Nanobody design against a Nudix hydrolase domain

The target is a Nudix hydrolase domain-containing protein from Hyphomicrobiales: MLETVSALFLRADGRVLLGLRASWKRAWADHWDAIGGRVEAGEGLDEALLRECREEVGLAPLTYRLMLSAEERFPERNGAALHHIYVVSGWEGGEAENLSDEHVRIGWFSLDEMAALPNLTVPDLIAVVREYAAA

The starting nanobody, numbered sequentially along its chain: QVQLVESGGGLVQAGGSLRLSCAASGYTFSDYNMGWYRQAPGKERELVAGINEAGDLTYYADSVKGRFTISRDNAKNTVYLQMNSLKPEDTAVYYCAANNPRKGFGIYWGQGTQVTVSS

Structure prediction before any mutation:
């Protein structure tokens, strides 16, 4: 089964980094999503997380925790997949930059702002951050 | 399916105000997050404001914070955008949008209403 890794960079002020998926993307086009991508053959989850974060936003996760592994909610539309969602609370690389053409833009959102977006991919992103903060 | 009809667009002088309405029909309005997008000539469509299904959480693009207010009336199946202190750069076609996060079949769009702000 296809696997993905997703990074929810959580800033000290409680804001979360999201990327607006490009219109040409087959799955979840034009939606705000966590930073991430497919796990490649022979690649571990941590390796994939570090690679995707570096490639897409120029950040290297240092402190991160796997919070949820869940199957794609809409496999008929978006393809079957197993998604691994991490909270990243510490990283290096300076300011996040939009380094790939997979996102139209990136931005930092509070959880309340995320809940008001008409185009957030899944509410699981909010739930994962809330669970992390409550621990 | 959800149908969205915008109204209230028009020509207004800079510094003026305008209120957009979006009437929704088709089925349960209270299950949907709602938003307003805009698209100026030669630019990509951008999310201006969003509001959750209960109406108690909002999002605003930085360019409109403090000037625009999104609200909804679930009894009337209507979402509003109050636009104050309008600037020429607010000139765009404004689109109402709806998404049910639990159903995930994409964003429903209205036909758009033109807002033109003259200097």
């Amino acid at each position: 089964m296809l696997e993905t890794v997703s990074a929810l960079f959580l800033r000290a002020d409680g804001r979360v980094l999201l990327g607006l998926r490009a219109s040409w993307k087959r799955a979840w086009a034009d939606h705000w999503d966590a930073i991430g991508g497919r796990v490649e053959a022979g690649e571990g989850l941590d390796e994939a997380l570090l690679r995707e974060c570096r490639e897409e936003v120029g950040l290297a996760p240092l402190t991160y925790r796997l919070m949820l592994s869940a199957e794609e909610r809409f496999p008929e539309r978006n393809g079957a997949a197993l998604h691994h969602i991490y909270v990243v609370s510490g990283w290096e690389g300076g300011e996040a930059e939009n380094l790939s053409d997979e996102h139209v833009r990136i931005g930092w959102f509070s959880l309340d702002e995320m809940a008001a977006l008409p185009n957030l991919t899944v509410p699981d992103l909010i739930a994962v951050v809330r669970e992390y903060a409550a621990a | 399916q959800v149908q969205l009809v915008e109204s209230g667009g028009g020509l207004v002088q800079a510094g003026g105000s305008l209120r957009l309405s979006c009437a929704a029909s088709g089925y349960t309005f209270s299950d949907y997050n709602m938003g307003w997008y805009r698209q100026a000539p030669g630019k990509e469509r951008e999310l201006v404001a969003g509001i959750n299904e209960a109406g108690d959480l909002t999002y605003y693009a930085d360019s409109v914070k403090g000037r625009f207010t999104i609200s909804r009336d679930n009894a009337k199946n209507t979402v509003y955008l109050q636009m104050n202190s309008l600037k020429p750069e607010d000139t765009a076609v404004y689109y109402c949008a709806a998404n049910n996060p639990r159903k995930g079949f994409g964003i429903y769009w209205g036909q758009g209403t033109q807002v033109t702000v003259s200097s």

All structures and binding outcomes here come from computation, not measurement.

1. Q: How does T58V, in the nanobody's CDR2, compare with the starting reference? A: It ranks far lower. Thr58 only grazes the target's Asp112, Glu113 and Ala116, yet valine leaves no reliable pose. The contacts don't explain this, though the threonine hydroxyl may help shape CDR2.

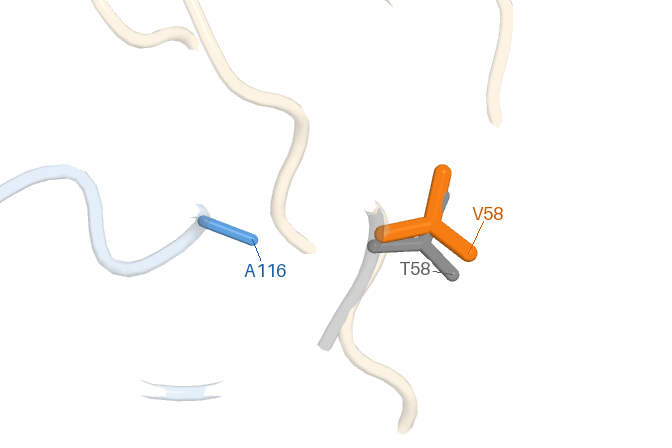
T58V near target Ala116, with the old side chain gray, the new one orange and target residues blue. Throughout, dashed lines are the polar contacts of just the one model drawn; the text follows the consensus of the predictions, so the two can differ.

2. Q: What does P101Y do in CDR3? A: It is predicted to strengthen binding and becomes the reference. Pro101 merely brushes the target's Phe74 and Pro123. Tyrosine hydrogen-bonds to the target backbone from Leu117 through Leu120 and packs against Pro118, Leu120 and Pro123. A ring with a polar tip seems well suited to this loop's mix of nonpolar side chains and available backbone.

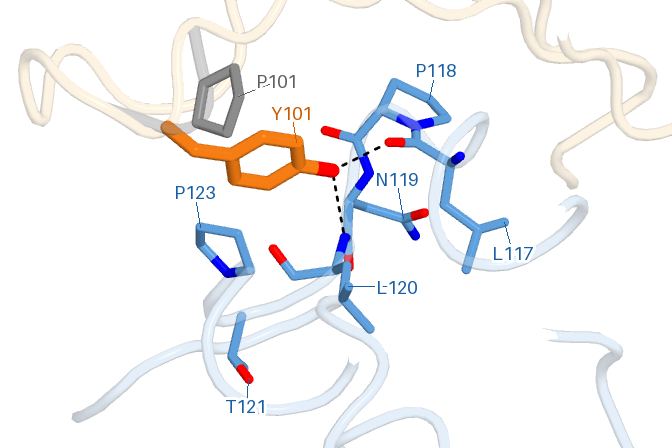
P101Y beside target residues Leu117 to Thr121 and Pro123.

3. Q: What follows from N33A in CDR1? A: Predicted affinity is much lower. Asn33 hydrogen-bonds to the backbone of target Ala115 and Leu117, while alanine holds no lasting contact. The amide probably anchors the nanobody where the target's helix gives way to a loop.

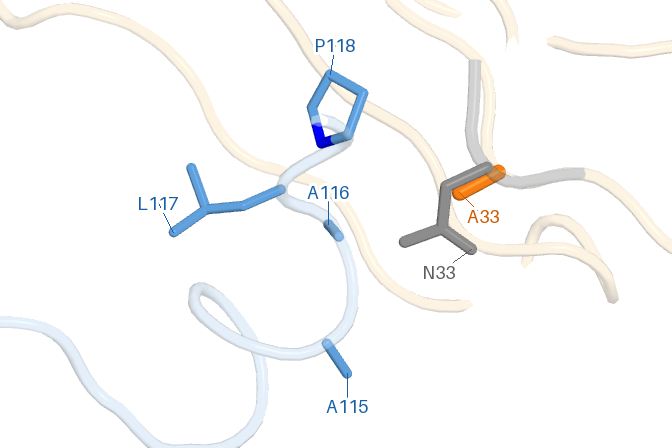
N33A beside target residues Ala115 to Pro118.

4. Q: How does N52Y fare in CDR2? A: The calculation strongly disfavors it. Asn52 lightly touches the target's Ala115 and Ala116, and the tyrosine design has no dependable pose. The ring may be too large here, or asparagine may support the CDR2 turn.

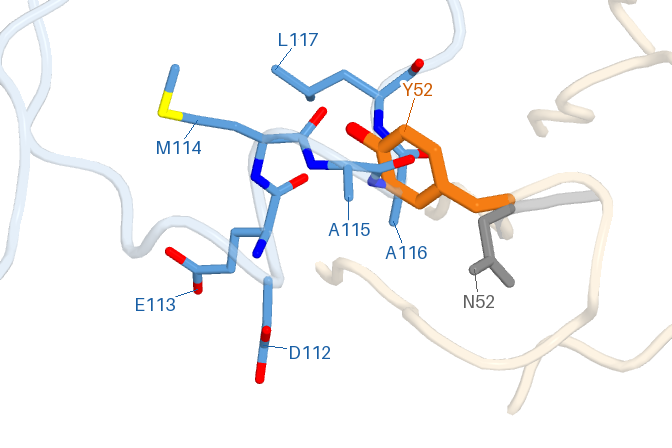
N52Y laid onto the reference pose, near target residues Asp112 to Leu117.

5. Q: And L57V, further along CDR2? A: This replacement is predicted to weaken binding greatly. Leu57 rests against the target's Asp112, but with valine the complex cannot be placed confidently. A shorter side chain that branches next to the backbone may lack the reach or strain the loop.

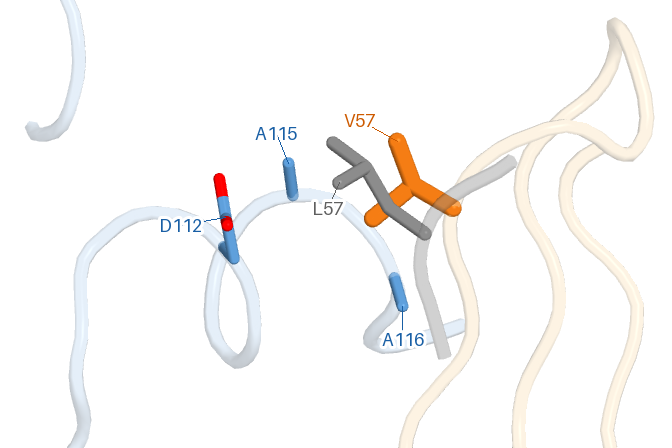
L57V near target Asp112, Ala115 and Ala116.

6. Q: What is the effect of Y59R in CDR2? A: The design ranks far below the reference. Tyr59 lies against the target's Phe109, Glu113 and Leu117, and arginine yields no trustworthy pose. Although it could in principle pair with Glu113, this largely nonpolar patch appears to prefer a ring.

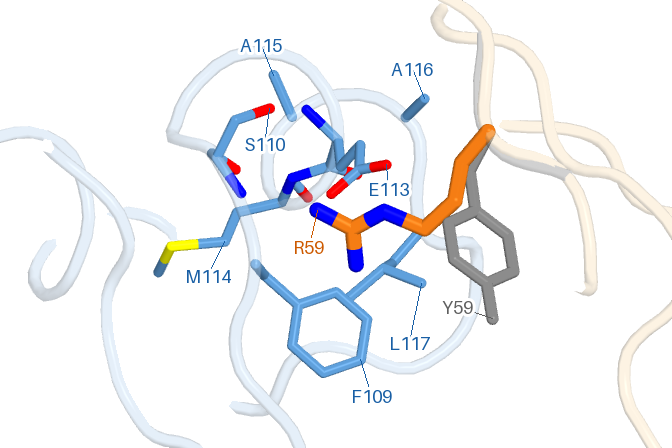
Y59R laid onto the reference pose, near target Phe109, Glu113 and Leu117.

7. Q: What happens with G35N in CDR1 and N52P in CDR2 together? A: The pair is heavily disfavored by the calculation. Gly35 skims the target's Pro118, and Asn52 skims Ala115 and Ala116. After the changes, no convincing pose emerges. Asparagine could crowd Pro118 or proline could distort CDR2, but their effects cannot be separated.

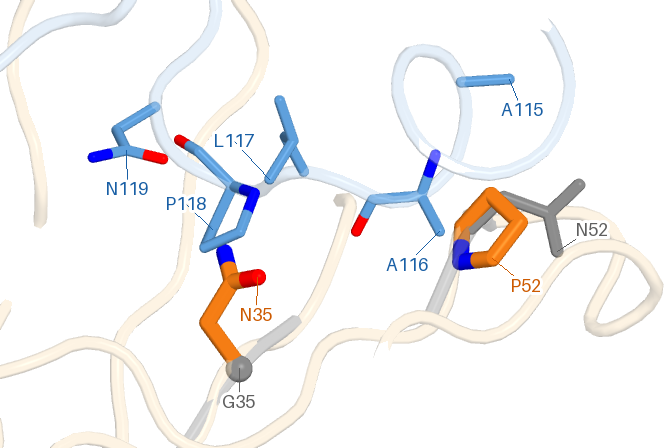
G35N and N52P laid onto the reference pose, near target residues Ala115 to Asn119.

8. Q: Where does I107K, in CDR3, land? A: It ranks lower. Ile107 packs against the target's His31 and Asn119, whereas lysine makes only glancing contact with these two, Asp30 and Pro118. It seems to give up nonpolar packing without gaining a salt bridge to Asp30.

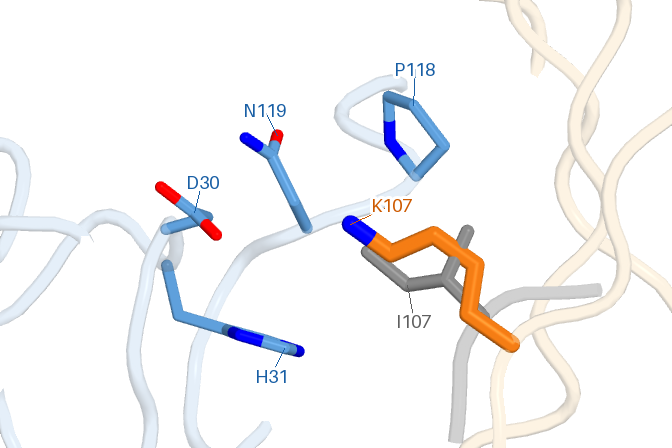
I107K near target Asp30, His31, Pro118 and Asn119.

9. Q: How do F105P and I107L perform together in CDR3? A: Predicted affinity is higher, and both are carried into the new reference. Pro105 keeps the backbone hydrogen bond that Phe105 makes to the target's Arg77, and it nestles against Trp28, Phe74 and Arg77. Packing at nanobody position 107 shifts from the target's His31 and Asn119 to Pro118. Proline's fit against the aromatic rings is a plausible reason, but neither replacement is tested alone.

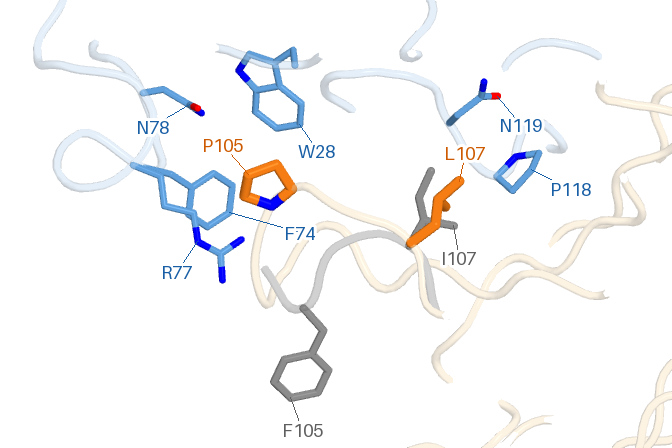
F105P and I107L, with the old binder laid onto the new pose, near target Trp28, Phe74, Arg77 and Pro118.

10. Q: What does G104S do in the same loop? A: The ranking is essentially unchanged, so glycine stays. Gly104 brushes the target's Phe74 and Arg77, and serine brushes only Phe74. The nanobody's Pro105 gains a backbone hydrogen bond to target His31, with no evident net benefit.

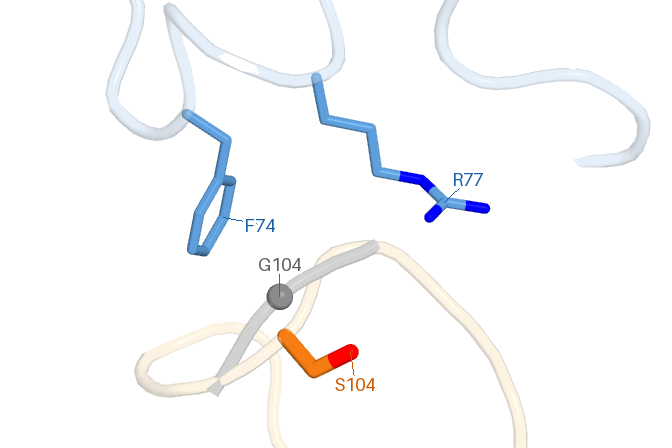
G104S near target Phe74 and Arg77.

11. Q: What comes of P105V in CDR3? A: It is predicted to weaken binding. Valine loses proline's packing on the target's Trp28, Phe74 and Arg77, retaining just a faint touch on Arg77. The backbone hydrogen bond to Arg77 passes to the nanobody's Gly104. Since the two side chains are similar in size, proline's shape and rigidity probably matter.

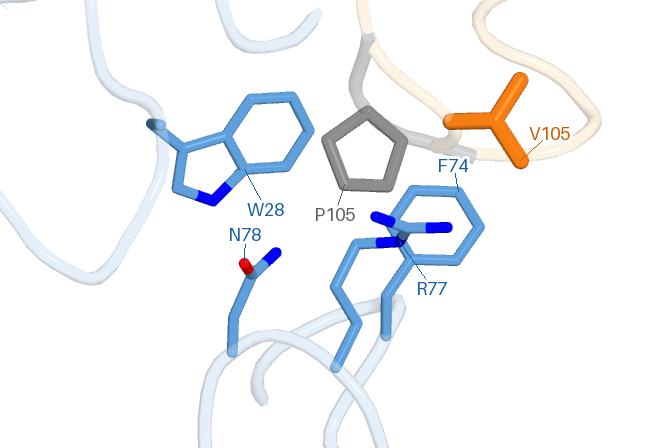
P105V near target Trp28, Phe74, Arg77 and Asn78.

12. Q: How does K103L, also in CDR3, compare? A: The calculation favors it, making this the reference. Lys103 scarcely meets the target's Phe74 and Arg77, and leucine only grazes Phe74. Elsewhere, the nanobody's Tyr101 picks up its hydrogen bond to the target's Asn119 backbone again, while Leu107 stops packing on Pro118. These contacts don't clearly explain the gain, though removing a positive charge near Arg77 may help.

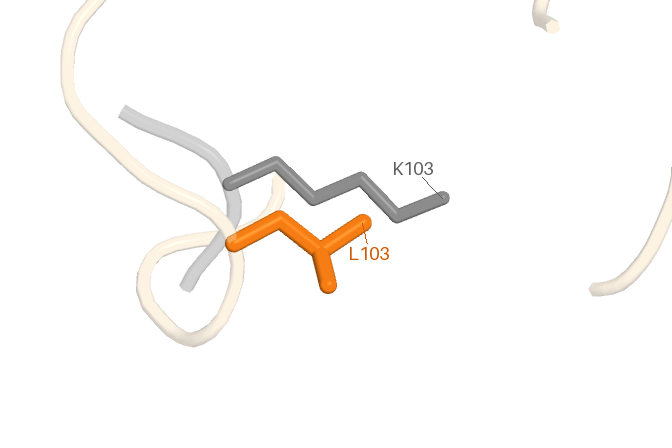
K103L, with no target residue close enough to be drawn.

13. Q: What about G50Q, at the start of CDR2? A: Predicted affinity falls sharply. Gly50 sits in light contact with the target's Ala116 and Pro118, and the glutamine design finds no credible pose. There is probably too little room for a long side chain.

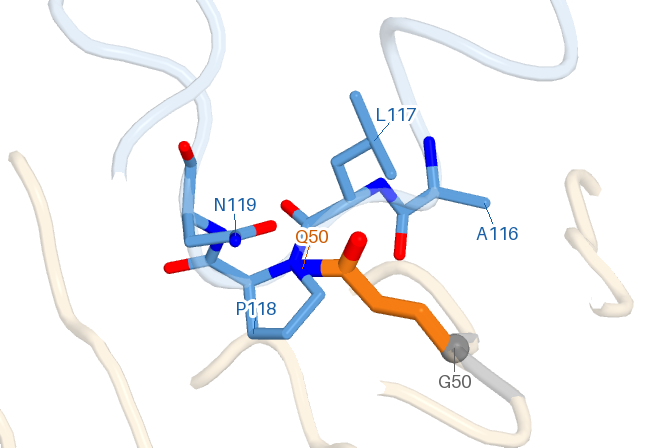
G50Q laid onto the reference pose, near target residues Ala116 to Asn119.

14. Q: How does L57R fare in CDR2? A: It ranks about level with the reference, and leucine stays. Arginine preserves the packing on target Asp112 and adds a salt bridge to it, whose benefit may be offset by the cost of shedding water. Alongside the valine result, this suggests that reach or branching matters more here than charge.

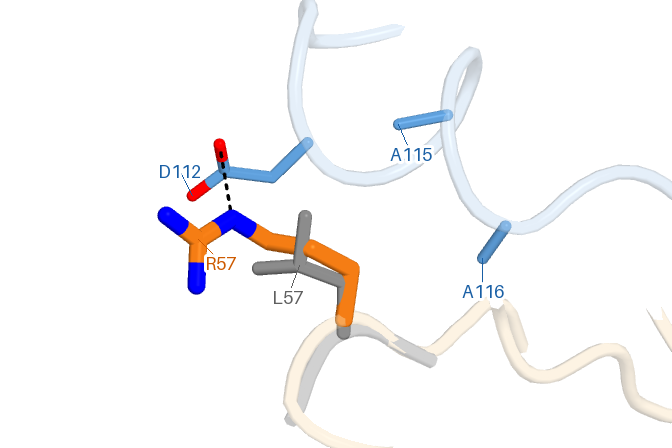
L57R near target Asp112, Ala115 and Ala116.

15. Q: What do P105Y and L107Y do together in CDR3? A: They are predicted to weaken binding substantially. Tyr105 packs on the target's Arg77 but lacks proline's backbone hydrogen bond and its contacts with Trp28 and Phe74. Tyr107 packs on His31 and Asn119, where leucine only brushes His31 and Pro118. Losing proline's fit would agree with P105V, but either tyrosine could be responsible.

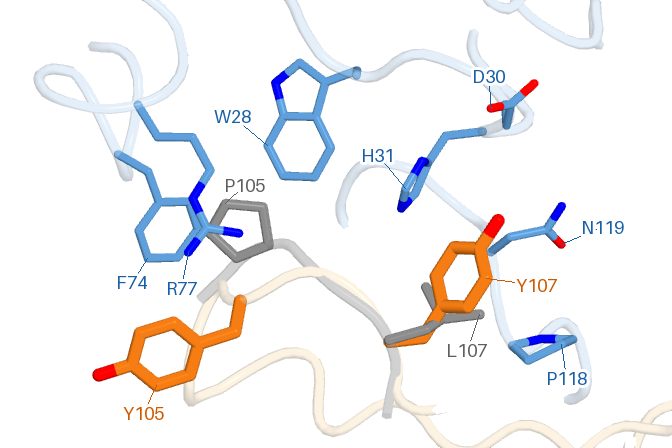
P105Y and L107Y near target Trp28, His31, Phe74, Arg77 and Asn119.

The best design overall is design 12, which carries P101Y, K103L, F105P and I107L. It ranks far higher than the start and has a confidently predicted interface: QVQLVESGGGLVQAGGSLRLSCAASGYTFSDYNMGWYRQAPGKERELVAGINEAGDLTYYADSVKGRFTISRDNAKNTVYLQMNSLKPEDTAVYYCAANNYRLGPGLYWGQGTQVTVSS

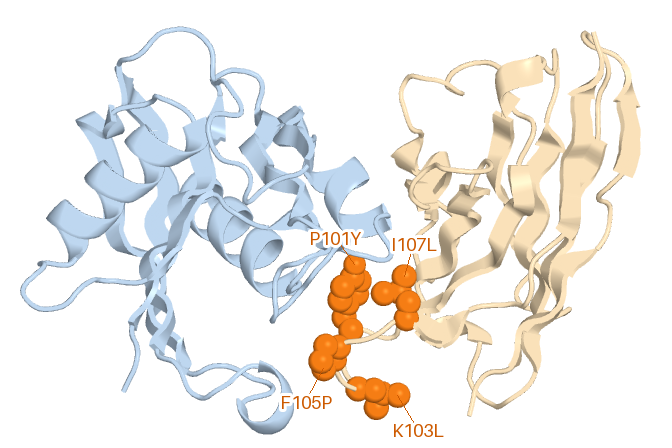
The final complex, with the target pale blue, the nanobody pale orange and side chains that differ from the start as orange spheres.

The predictions favor a binder that grips the target's Ala115 to Leu120 stretch through its backbone. The nanobody supplies hydrogen bonds from the Asn33 amide, from Tyr101 and Asn99, and from the Ile51 backbone. Its Tyr37, Leu47 and Asn99 pack around target Pro118, with Tyr37 also bonding to Asn119.

Around that core, the calculations prefer the nanobody's aromatic Tyr59 against target Phe109 and Leu117, a side chain with the reach of leucine or arginine at 57 against Asp112, and a compact proline at 105 against Trp28, Phe74 and Arg77. They also favor nonpolar residues over lysine at nanobody positions 103 and 107.

The changes to avoid, by these predictions, are removing the Asn33 amide, adding bulk at Gly50 or Asn52, putting arginine at 59, and using valine at 57, 58 or 105. Even lightly touching CDR2 residues can be sensitive, while every modelled gain comes from CDR3.